# Nanobody substitutions at a helical surface of a DUF721 domain-containing protein

The site on this DUF721 domain-containing protein posed a problem of mixed chemistry. Its largely helical surface combined valine, leucine, isoleucine and methionine with polar and charged side chains, so a binder had to cover nonpolar atoms without depriving polar ones of partners. All structures and outcomes described here were computed, and none was confirmed by experiment.

Target sequence: MSRTNDKTLKEALEQMLKAYKLKNKYDETFAVSSWEEVVGKAVANRTKEIYISNKKLFVRIESSVVKNQLVIMRSQILQSLNEKAGAIVVEEIVFL

Starting nanobody (VHH) sequence: EVQLVESGGGLVQAGGSLRLSCVASGIPFEDFFLAWYRQPPGNERDWVATIFGFIYALADSVKGRFTVSRDNAKNTLYLQMNSLEPEDTATYYCWDLLDDIWGQGTLVTVSS

Backbone model:
């Protein structure tokens, strides 16, 4: 009764936390996979490395011209990636 | 050979509107990295708008008055200019940042 409710609540909380963590990873993966659509083929072709960690988007851009423009537009890029993911998965861009 | 050709400039009264076009050729349109710049008489070129993929931005001085768009089927970048002011008078250039190619420009004159 009370012990049963406590165990069920603990199990429900653990499942919610697991689902939340899995959803966060899914959202991050989807955001990264949307990169070319968001920034276009020209930018995507010059992107050597891209991943999300701790709500930071890490990108390695082969061209300094492209990199400089991404710096200027970073807020709009972040907004578009989060919109594609349907969640706030990135809050900052780090250029490697 | 990469080419950019601007058009649509002219003389317009303050408060009026113009639409500029930049036709890009020589490579597939999706491979261009395009921006609008303008050069007021006797001054340096100033950034107006940039577009790549779904990302576009406008200079603060033109927000709410200008919009940028493109038509991939026509290989054309557009700049819609509304509520024009005399300080918008400039030669407007289309720039391909990746090939460092500028168009010849189109003159916009806004009279008060």
């Amino acid at each position: 009764m009370s012990r049963t409710n406590d165990k069920t609540l603990k199990e429900a909380l653990e499942q919610m936390l697991k689902a939340y963590k899995l959803k966060n990873k899914y959202d991050e993966t989807f955001a990264v996979s949307s990169w070319e659509e968001v920034v276009g083929k020209a930018v995507a072709n010059r992107t050597k490395e891209i991943y999300i960690s701790n709500k930071k988007l890490f990108v390695r851009i082969e061209s300094s011209v492209v990199k400089n423009q991404l710096v200027i537009m970073r807020s709009q890029i972040l907004q578009s990636l989060n919109e594609k993911a349907g969640a706030i998965v990135v809050e900052e861009i780090v250029f490697l | 050979e990469v080419q950019l050709v601007e058009s649509g400039g002219g003389l317009v009264q303050a408060g009026g509107s113009l639409r500029l076009s930049c036709v890009a050729s020589g490579i597939p349109f999706e491979d261009f990295f395009l921006a609008w710049y303008r050069q007021p008489p006797g001054n340096e070129r100033d950034w107006v708008a940039t577009i790549f993929g779904f990302i576009y931005a406008l200079a603060d001085s033109v927000k709410g008055r200008f919009t940028v768009s493109r038509d991939n089927a026509k290989n054309t970048l557009y700049l819609q200019m509304n509520s024009l002011e005399p300080e918008d008078t400039a030669t407007y250039y289309c720039w391909d940042l990746l090939d460092d190619i500028w168009g010849q420009g189109t003159l916009v004159t806004v009279s008060s």

Residues are numbered sequentially along each chain, not by an antibody convention, and all substitutions were in the binder. Each variant was built from and compared with the working design, the best one at that point.

In the starting model, binder CDR2 residues F52, I55 and A57 gathered around target M73, and binder T50 hydrogen-bonded to target Q69. CDR1 reached target K41, V43 and Q69, while CDR3 met target R46, V65 and Q69.

## CDR2 and CDR3 against the target helices

In the variant with Y to L at position 56, the predicted interaction with the target was preserved. This CDR2 tyrosine had only grazed target Q76. The leucine hydrogen-bonded to Q76 through its backbone, and binder F54 gained contact with target K84. The tyrosine ring thus seemed dispensable, but with no clear gain the starting sequence was retained.

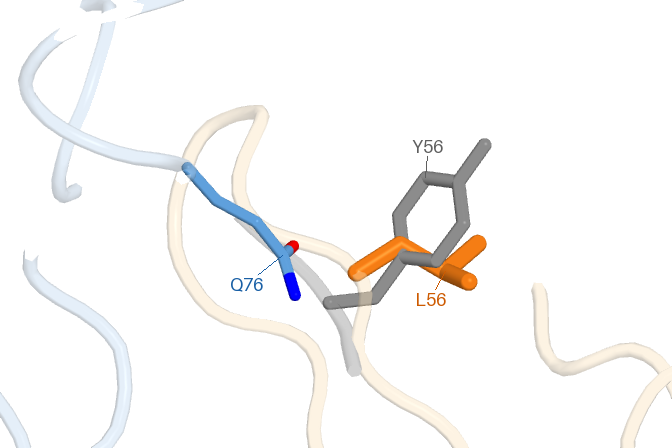
Y to L at position 56 beside target Q76, with the old side chain in gray, the new one in orange and target residues in blue. Here and below, any dashes link polar atoms that lie close in one sampled model; the text goes by what most predictions agree on, which may be fewer bonds.

Substituting L to D at position 98 gave a binder predicted to be on par with the working design. The CDR3 leucine had rested against target R46. Aspartate kept that contact, adding a salt bridge to R46 and a hydrogen bond to target S63, while binder F33 reached target V66. The cost of stripping water from a carboxylate may have offset the new bonds, and leucine was kept.

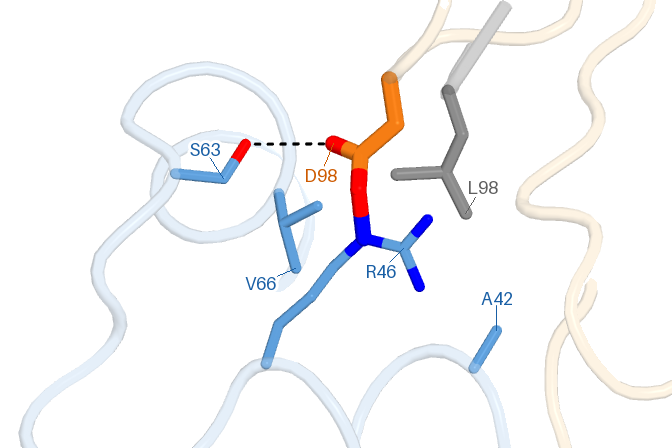
L to D at position 98, with target A42, R46, S63 and V66.

When the binder took on A to L at position 57, its expected engagement with the target was severely impaired. The CDR2 alanine had lain against target M73, and the variant could not be placed reliably on the target. A methyl group probably filled the available space, leaving no room for a branched chain.

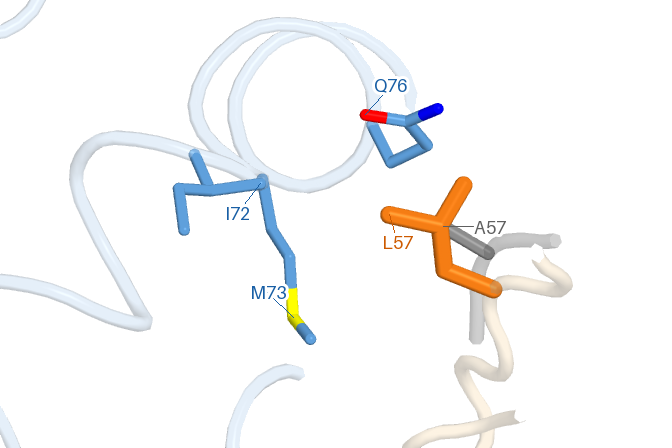
A to L at position 57, with target I72, M73 and Q76.

With G to Y at position 53, the binder underperformed the working design in the prediction. The CDR2 glycine had skimmed target E37, V38, V39 and G40. No dependable binding geometry emerged for tyrosine, whose ring may have been too large so near the target backbone.

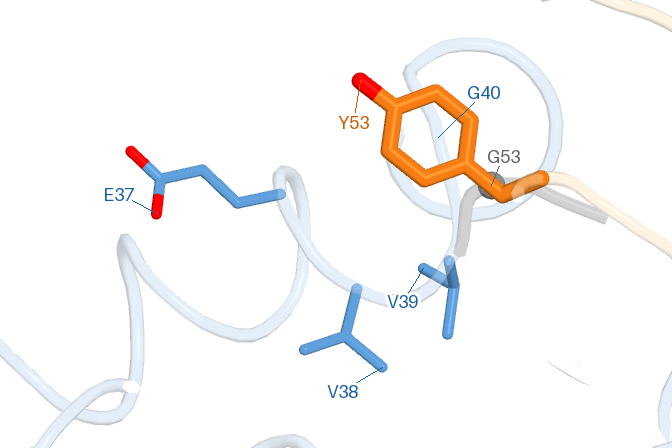
G to Y at position 53, with target E37, V38, V39 and G40.

With G to S at position 53, the modelled complex also seemed more loosely bound. Serine placed a small hydroxyl-bearing side chain where glycine had faced target residues 37 to 40, yet the binder's placement was again uncertain. Bulk was an unlikely cause, and no contacts were available to explain the loss.

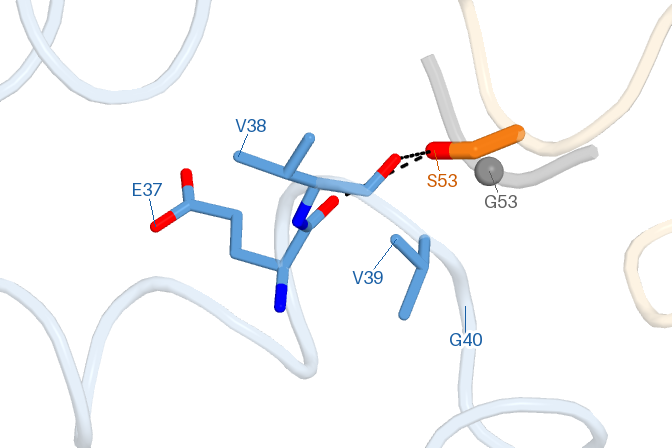
G to S at position 53, with target residues E37 to G40.

## Aromatic side chains across the binding loops

For F to M at position 33, predicted binding was essentially unaffected. The CDR1 phenylalanine had touched target V43 and Q69, and methionine kept both while adding target V66. Binder framework residue W47 met target I72, but the salt bridge from binder E30 to target K41 was lost. A flexible nonpolar chain apparently could stand in for the ring, although the substitution was not adopted.

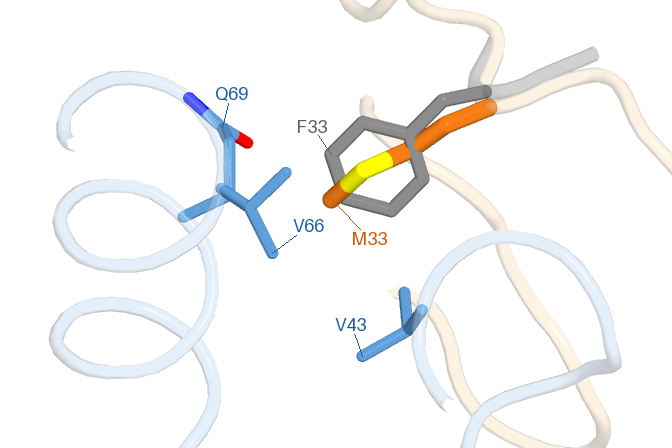
F to M at position 33, with target V43, V66 and Q69.

In the variant with L to F at position 98, the computed interaction was weakened. Leucine had contacted target R46, but phenylalanine yielded no trustworthy arrangement of the complex. Aromatic rings can stack on arginine, yet this position had accepted only the smaller leucine and aspartate, suggesting a limit of size or shape.

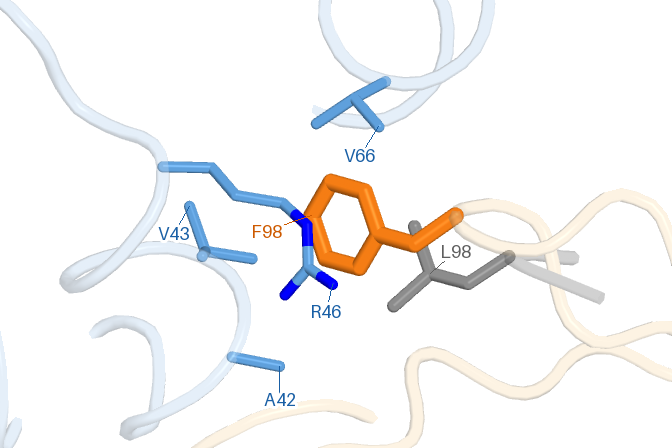
L to F at position 98, with target A42, V43, R46 and V66.

Y to F at position 56 left the binder level with the working design in predicted binding. Like leucine, phenylalanine turned a marginal contact with target Q76 into a hydrogen bond from the binder backbone. Binder F33 also reached target V66, and binder L98 reached target A42. The tyrosine hydroxyl appeared to contribute little, and the working design was unchanged.

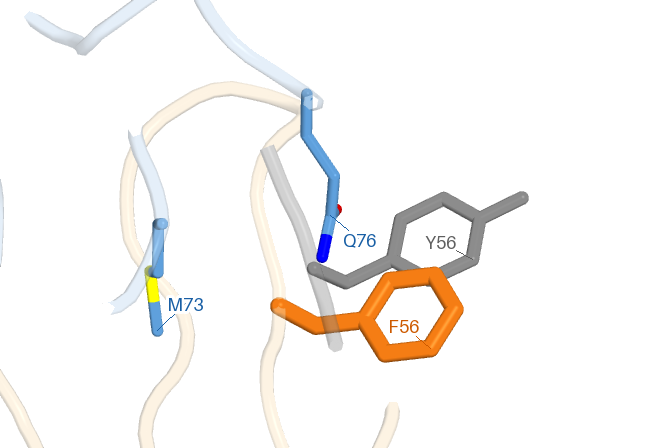
Y to F at position 56, with target M73 and Q76.

Once the binder carried F to W at position 52, its predicted engagement was greatly impaired. This CDR2 phenylalanine had nestled among target V39, V43, L70, M73 and I77, and no reliable complex was obtained with tryptophan. The larger indole probably exceeded the space in this hydrophobic pocket.

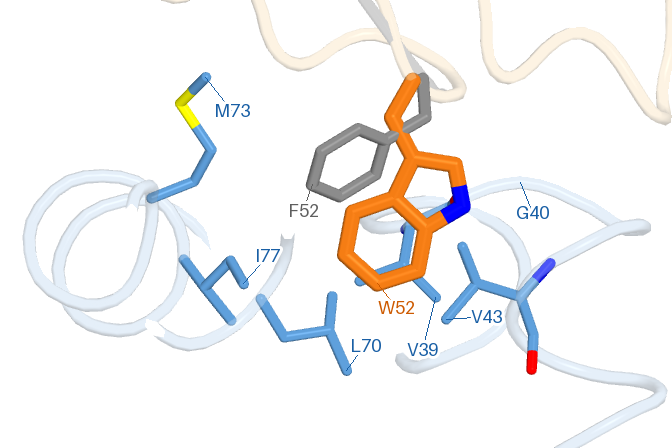
F to W at position 52, with the variant laid onto the earlier design's pose beside target V39, G40, V43, L70, M73 and I77.

With F to Y at position 33, the binder fell short of the working design in computed binding. Phenylalanine had lain against target V43 and Q69, whereas the tyrosine variant had no well-defined position on the target. The added hydroxyl may have been hard to accommodate with the neighbouring loop as it then stood.

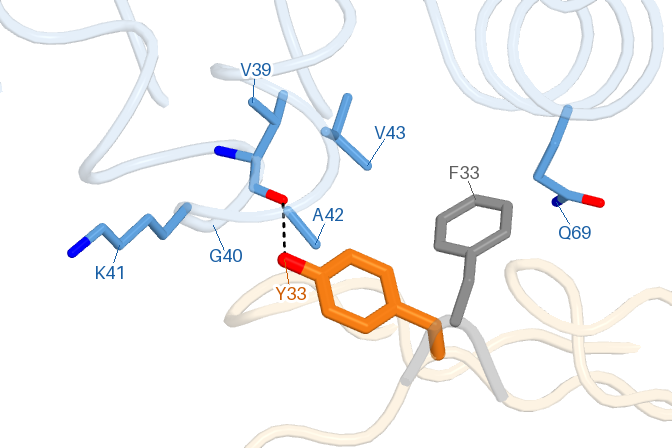
F to Y at position 33, with target residues V39 to V43 and Q69.

With F to D at position 54, the modelled complex seemed just as tightly bound. The CDR2 ring had leaned on target E37, and the backbone hydrogen bond to target V38 survived its replacement. Aspartate formed a salt bridge with target K84 but approached the like charge of E37, so attraction and repulsion may have cancelled. Binder L98 also gained target A42. Phenylalanine was retained.

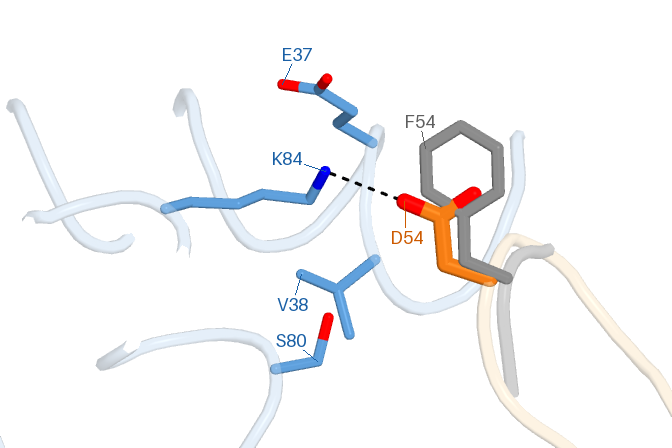
F to D at position 54, with target E37, V38, S80 and K84.

The prediction for F to S at position 32 was little change in binding. Both residues at this CDR1 position merely brushed target A42, consistent with a peripheral role. The salt bridge between binder E30 and target K41 again disappeared without evident cost. This variant was not carried forward.

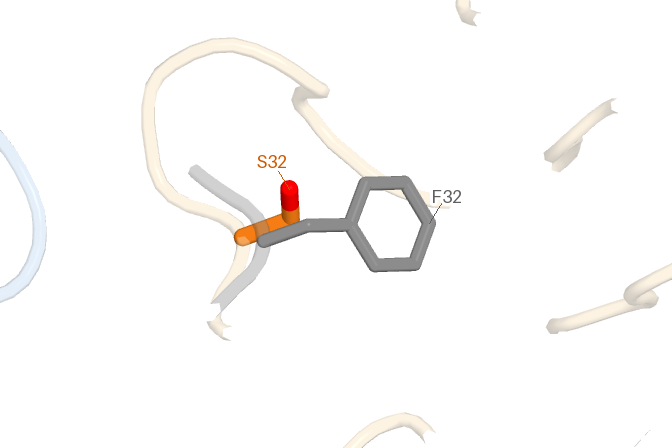
F to S at position 32, with no target residue close enough to be drawn.

In the variant with F to K at position 52, the predicted interaction was sharply weakened. Phenylalanine's contacts with target V39, V43, L70, M73 and I77 gave way to an uncertain binding geometry. These nonpolar residues offered no partner for a charged amine, which would presumably have been costly to bury.

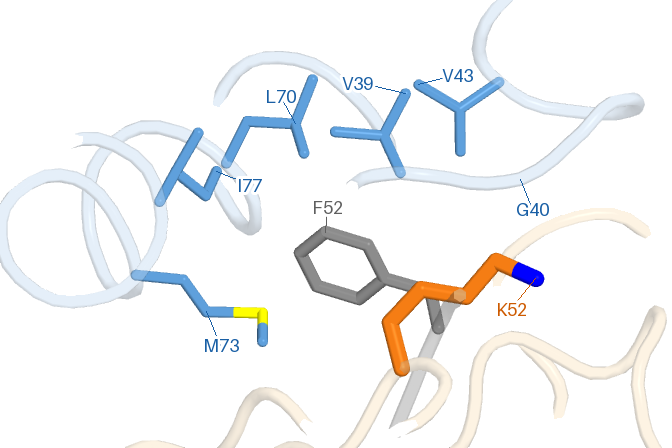
F to K at position 52, with target V39, G40, V43, L70, M73 and I77.

## The target backbone near V38 and the adjoining nonpolar surface

G to T at position 53 made the binder superior to the working design in predicted binding, and this variant became the new working design. Where glycine had hardly touched the target, threonine hydrogen-bonded to the backbone of target E37 and V38. Binder F54 lost its backbone bond to V38 but settled against target V38 and K84. Binder W47 gained target I72, while binder F52 lost target V43.

Serine also had a hydroxyl but had fared worse than glycine, so that group alone did not explain the gain. Threonine's additional methyl may have oriented the hydroxyl or steadied the loop.

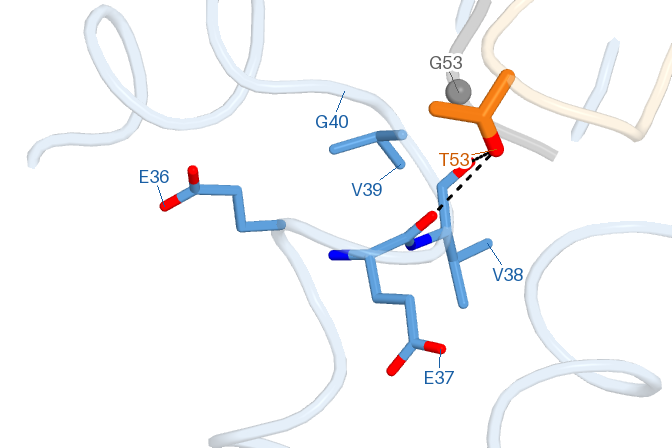
G to T at position 53, with target E36, E37, V38, V39 and G40.

When the binder took on Y to P at position 56, its expected engagement was impaired. In the new working design, the tyrosine backbone hydrogen-bonded to target Q76. Proline made only glancing contact with target M73 and Q76, and binder I55 lost target I77. Proline lacks an amide hydrogen and restricts the chain. Given the earlier tolerance of leucine and phenylalanine, the backbone probably mattered more here than the side chain.

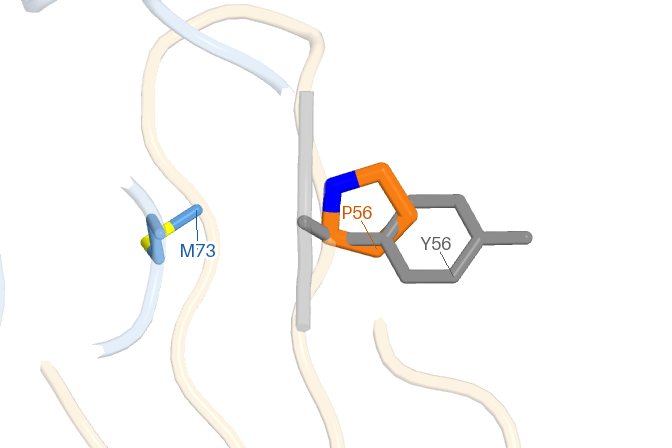
Y to P at position 56, with target M73.

With F to Y at position 33, now alongside T53, the binder matched the working design in the prediction. Phenylalanine had contacted target V43, V66 and Q69. Tyrosine instead lay against target V39, G40, A42 and V43, hydrogen-bonding to the backbone of V39, G40 and V43. In exchange, binder E30 left target K41, binder F52 left target I77, and binder T53 lost its bond to target E37.

The gains and losses appeared to balance, and phenylalanine was kept. The same substitution had been unfavorable with glycine at position 53, so its effect seemed to depend on the surrounding sequence.

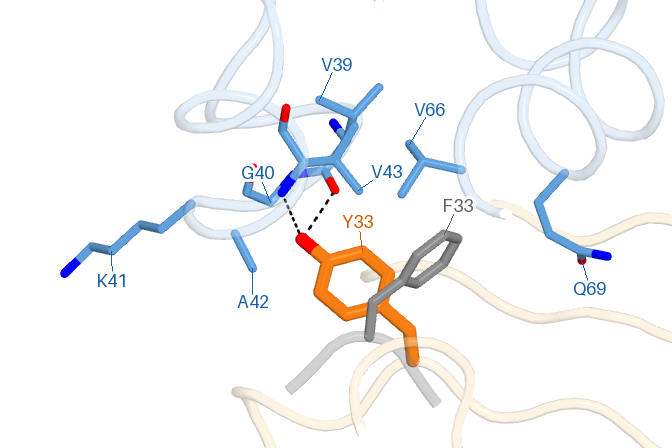
F to Y at position 33 in the T53 design, with target residues V39 to V43, V66 and Q69.

With T to R at position 53, the modelled complex seemed far more loosely bound. Threonine had bonded to the backbone of target E37 and V38, and the arginine variant could not be positioned with confidence. Despite the nearby acidic E37, a long charged chain was probably ill suited to a spot so close to the target backbone.

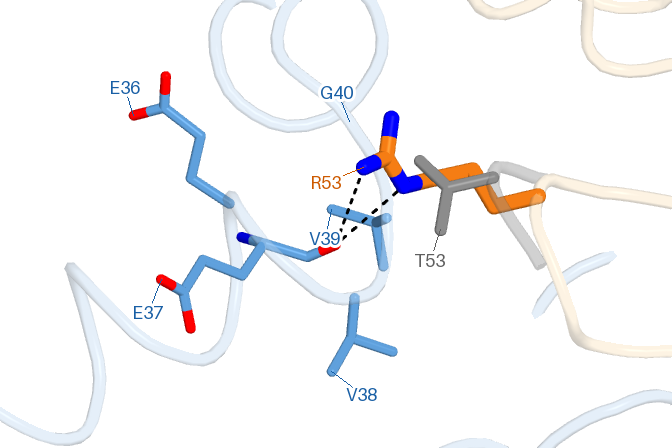
T to R at position 53, with target residues E36 to G40.

For F to L at position 52, predicted binding improved, and leucine joined T53 in the working design. Phenylalanine had touched target V39, L70, M73 and I77, of which leucine kept V39 and I77. Binder F33 took up target L70, binder T53 met target V39, and binder D31 hydrogen-bonded to the backbone of target K41. Binder E30, T53 and F54 lost contacts with target K41, E37 and V38, respectively. Unlike tryptophan or lysine, leucine was both compact and nonpolar, and it may have let neighbouring residues seat more closely.

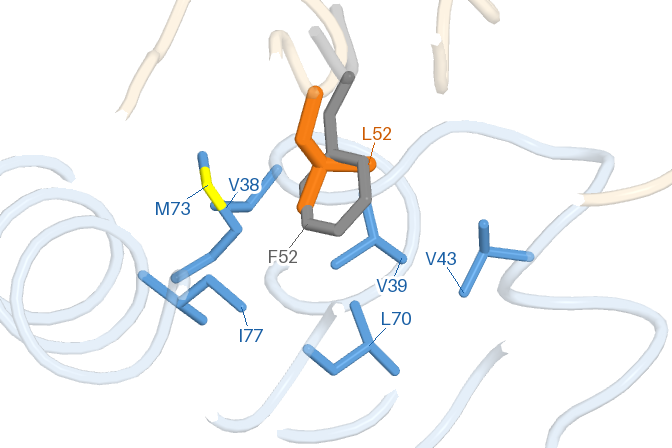
F to L at position 52, with target V38, V39, V43, L70, M73 and I77.

In the variant with L to V at position 97, the predicted interaction was strengthened, and the substitution was carried forward. The CDR3 leucine had contacted target V65 and Q69, whereas valine contacted target V66 and Q69. Binder L98 also reached target V66, and binder D31 met target A42. The shorter side chain plausibly allowed the loop to sit closer to this helix.

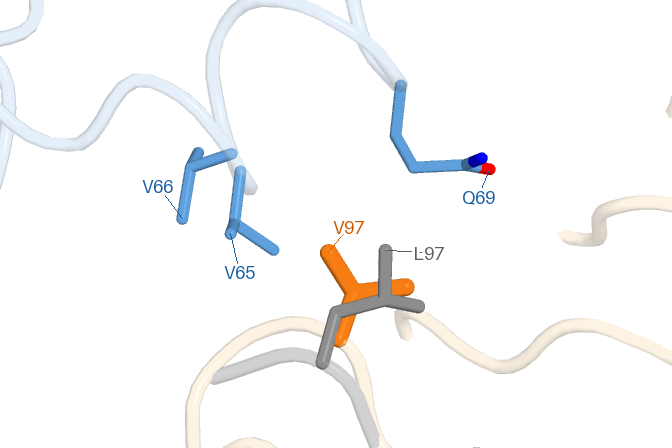
L to V at position 97, with target V65, V66 and Q69.

## The assembled interface and its chemical preferences

The best design combined G to T at position 53, F to L at position 52 and L to V at position 97. Its interface was modelled with confidence, and its predicted binding far exceeded that of the starting nanobody.

Final nanobody sequence: EVQLVESGGGLVQAGGSLRLSCVASGIPFEDFFLAWYRQPPGNERDWVATILTFIYALADSVKGRFTVSRDNAKNTLYLQMNSLEPEDTATYYCWDVLDDIWGQGTLVTVSS

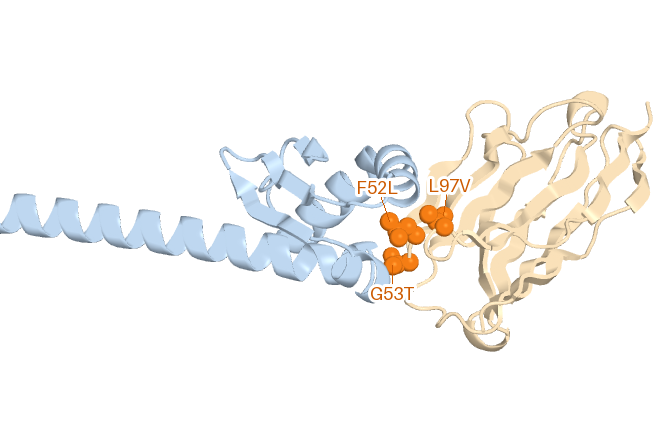
The whole final complex, with the target in pale blue, the binder in pale orange and the side chains that differ from the start as orange spheres.

The predictions favored closely fitted nonpolar side chains over added bulk. Binder L52, I55 and A57 covered the patch formed by target V39, M73 and I77, and binder F33 spanned target V43, Q69 and L70. In CDR3, V97 and L98 shared target V66, while W95 met target V65. Polar anchoring came from binder T53 and D31, which bonded to the backbone of target V38 and K41, and from binder Y37 and T50, which bonded to target Q69.

For this target, the predictions thus favored a medium aliphatic residue at binder position 52, threonine specifically at 53, a small residue at 57 and valine at 97. Position 33 accepted phenylalanine or methionine, and tyrosine only alongside T53. Positions 32, 54 and 56 allowed some latitude, but new salt bridges from 54 or 98 brought no clear benefit. The choices to avoid were tryptophan or lysine at 52, serine, tyrosine or arginine at 53, proline at 56, leucine at 57 and phenylalanine at 98.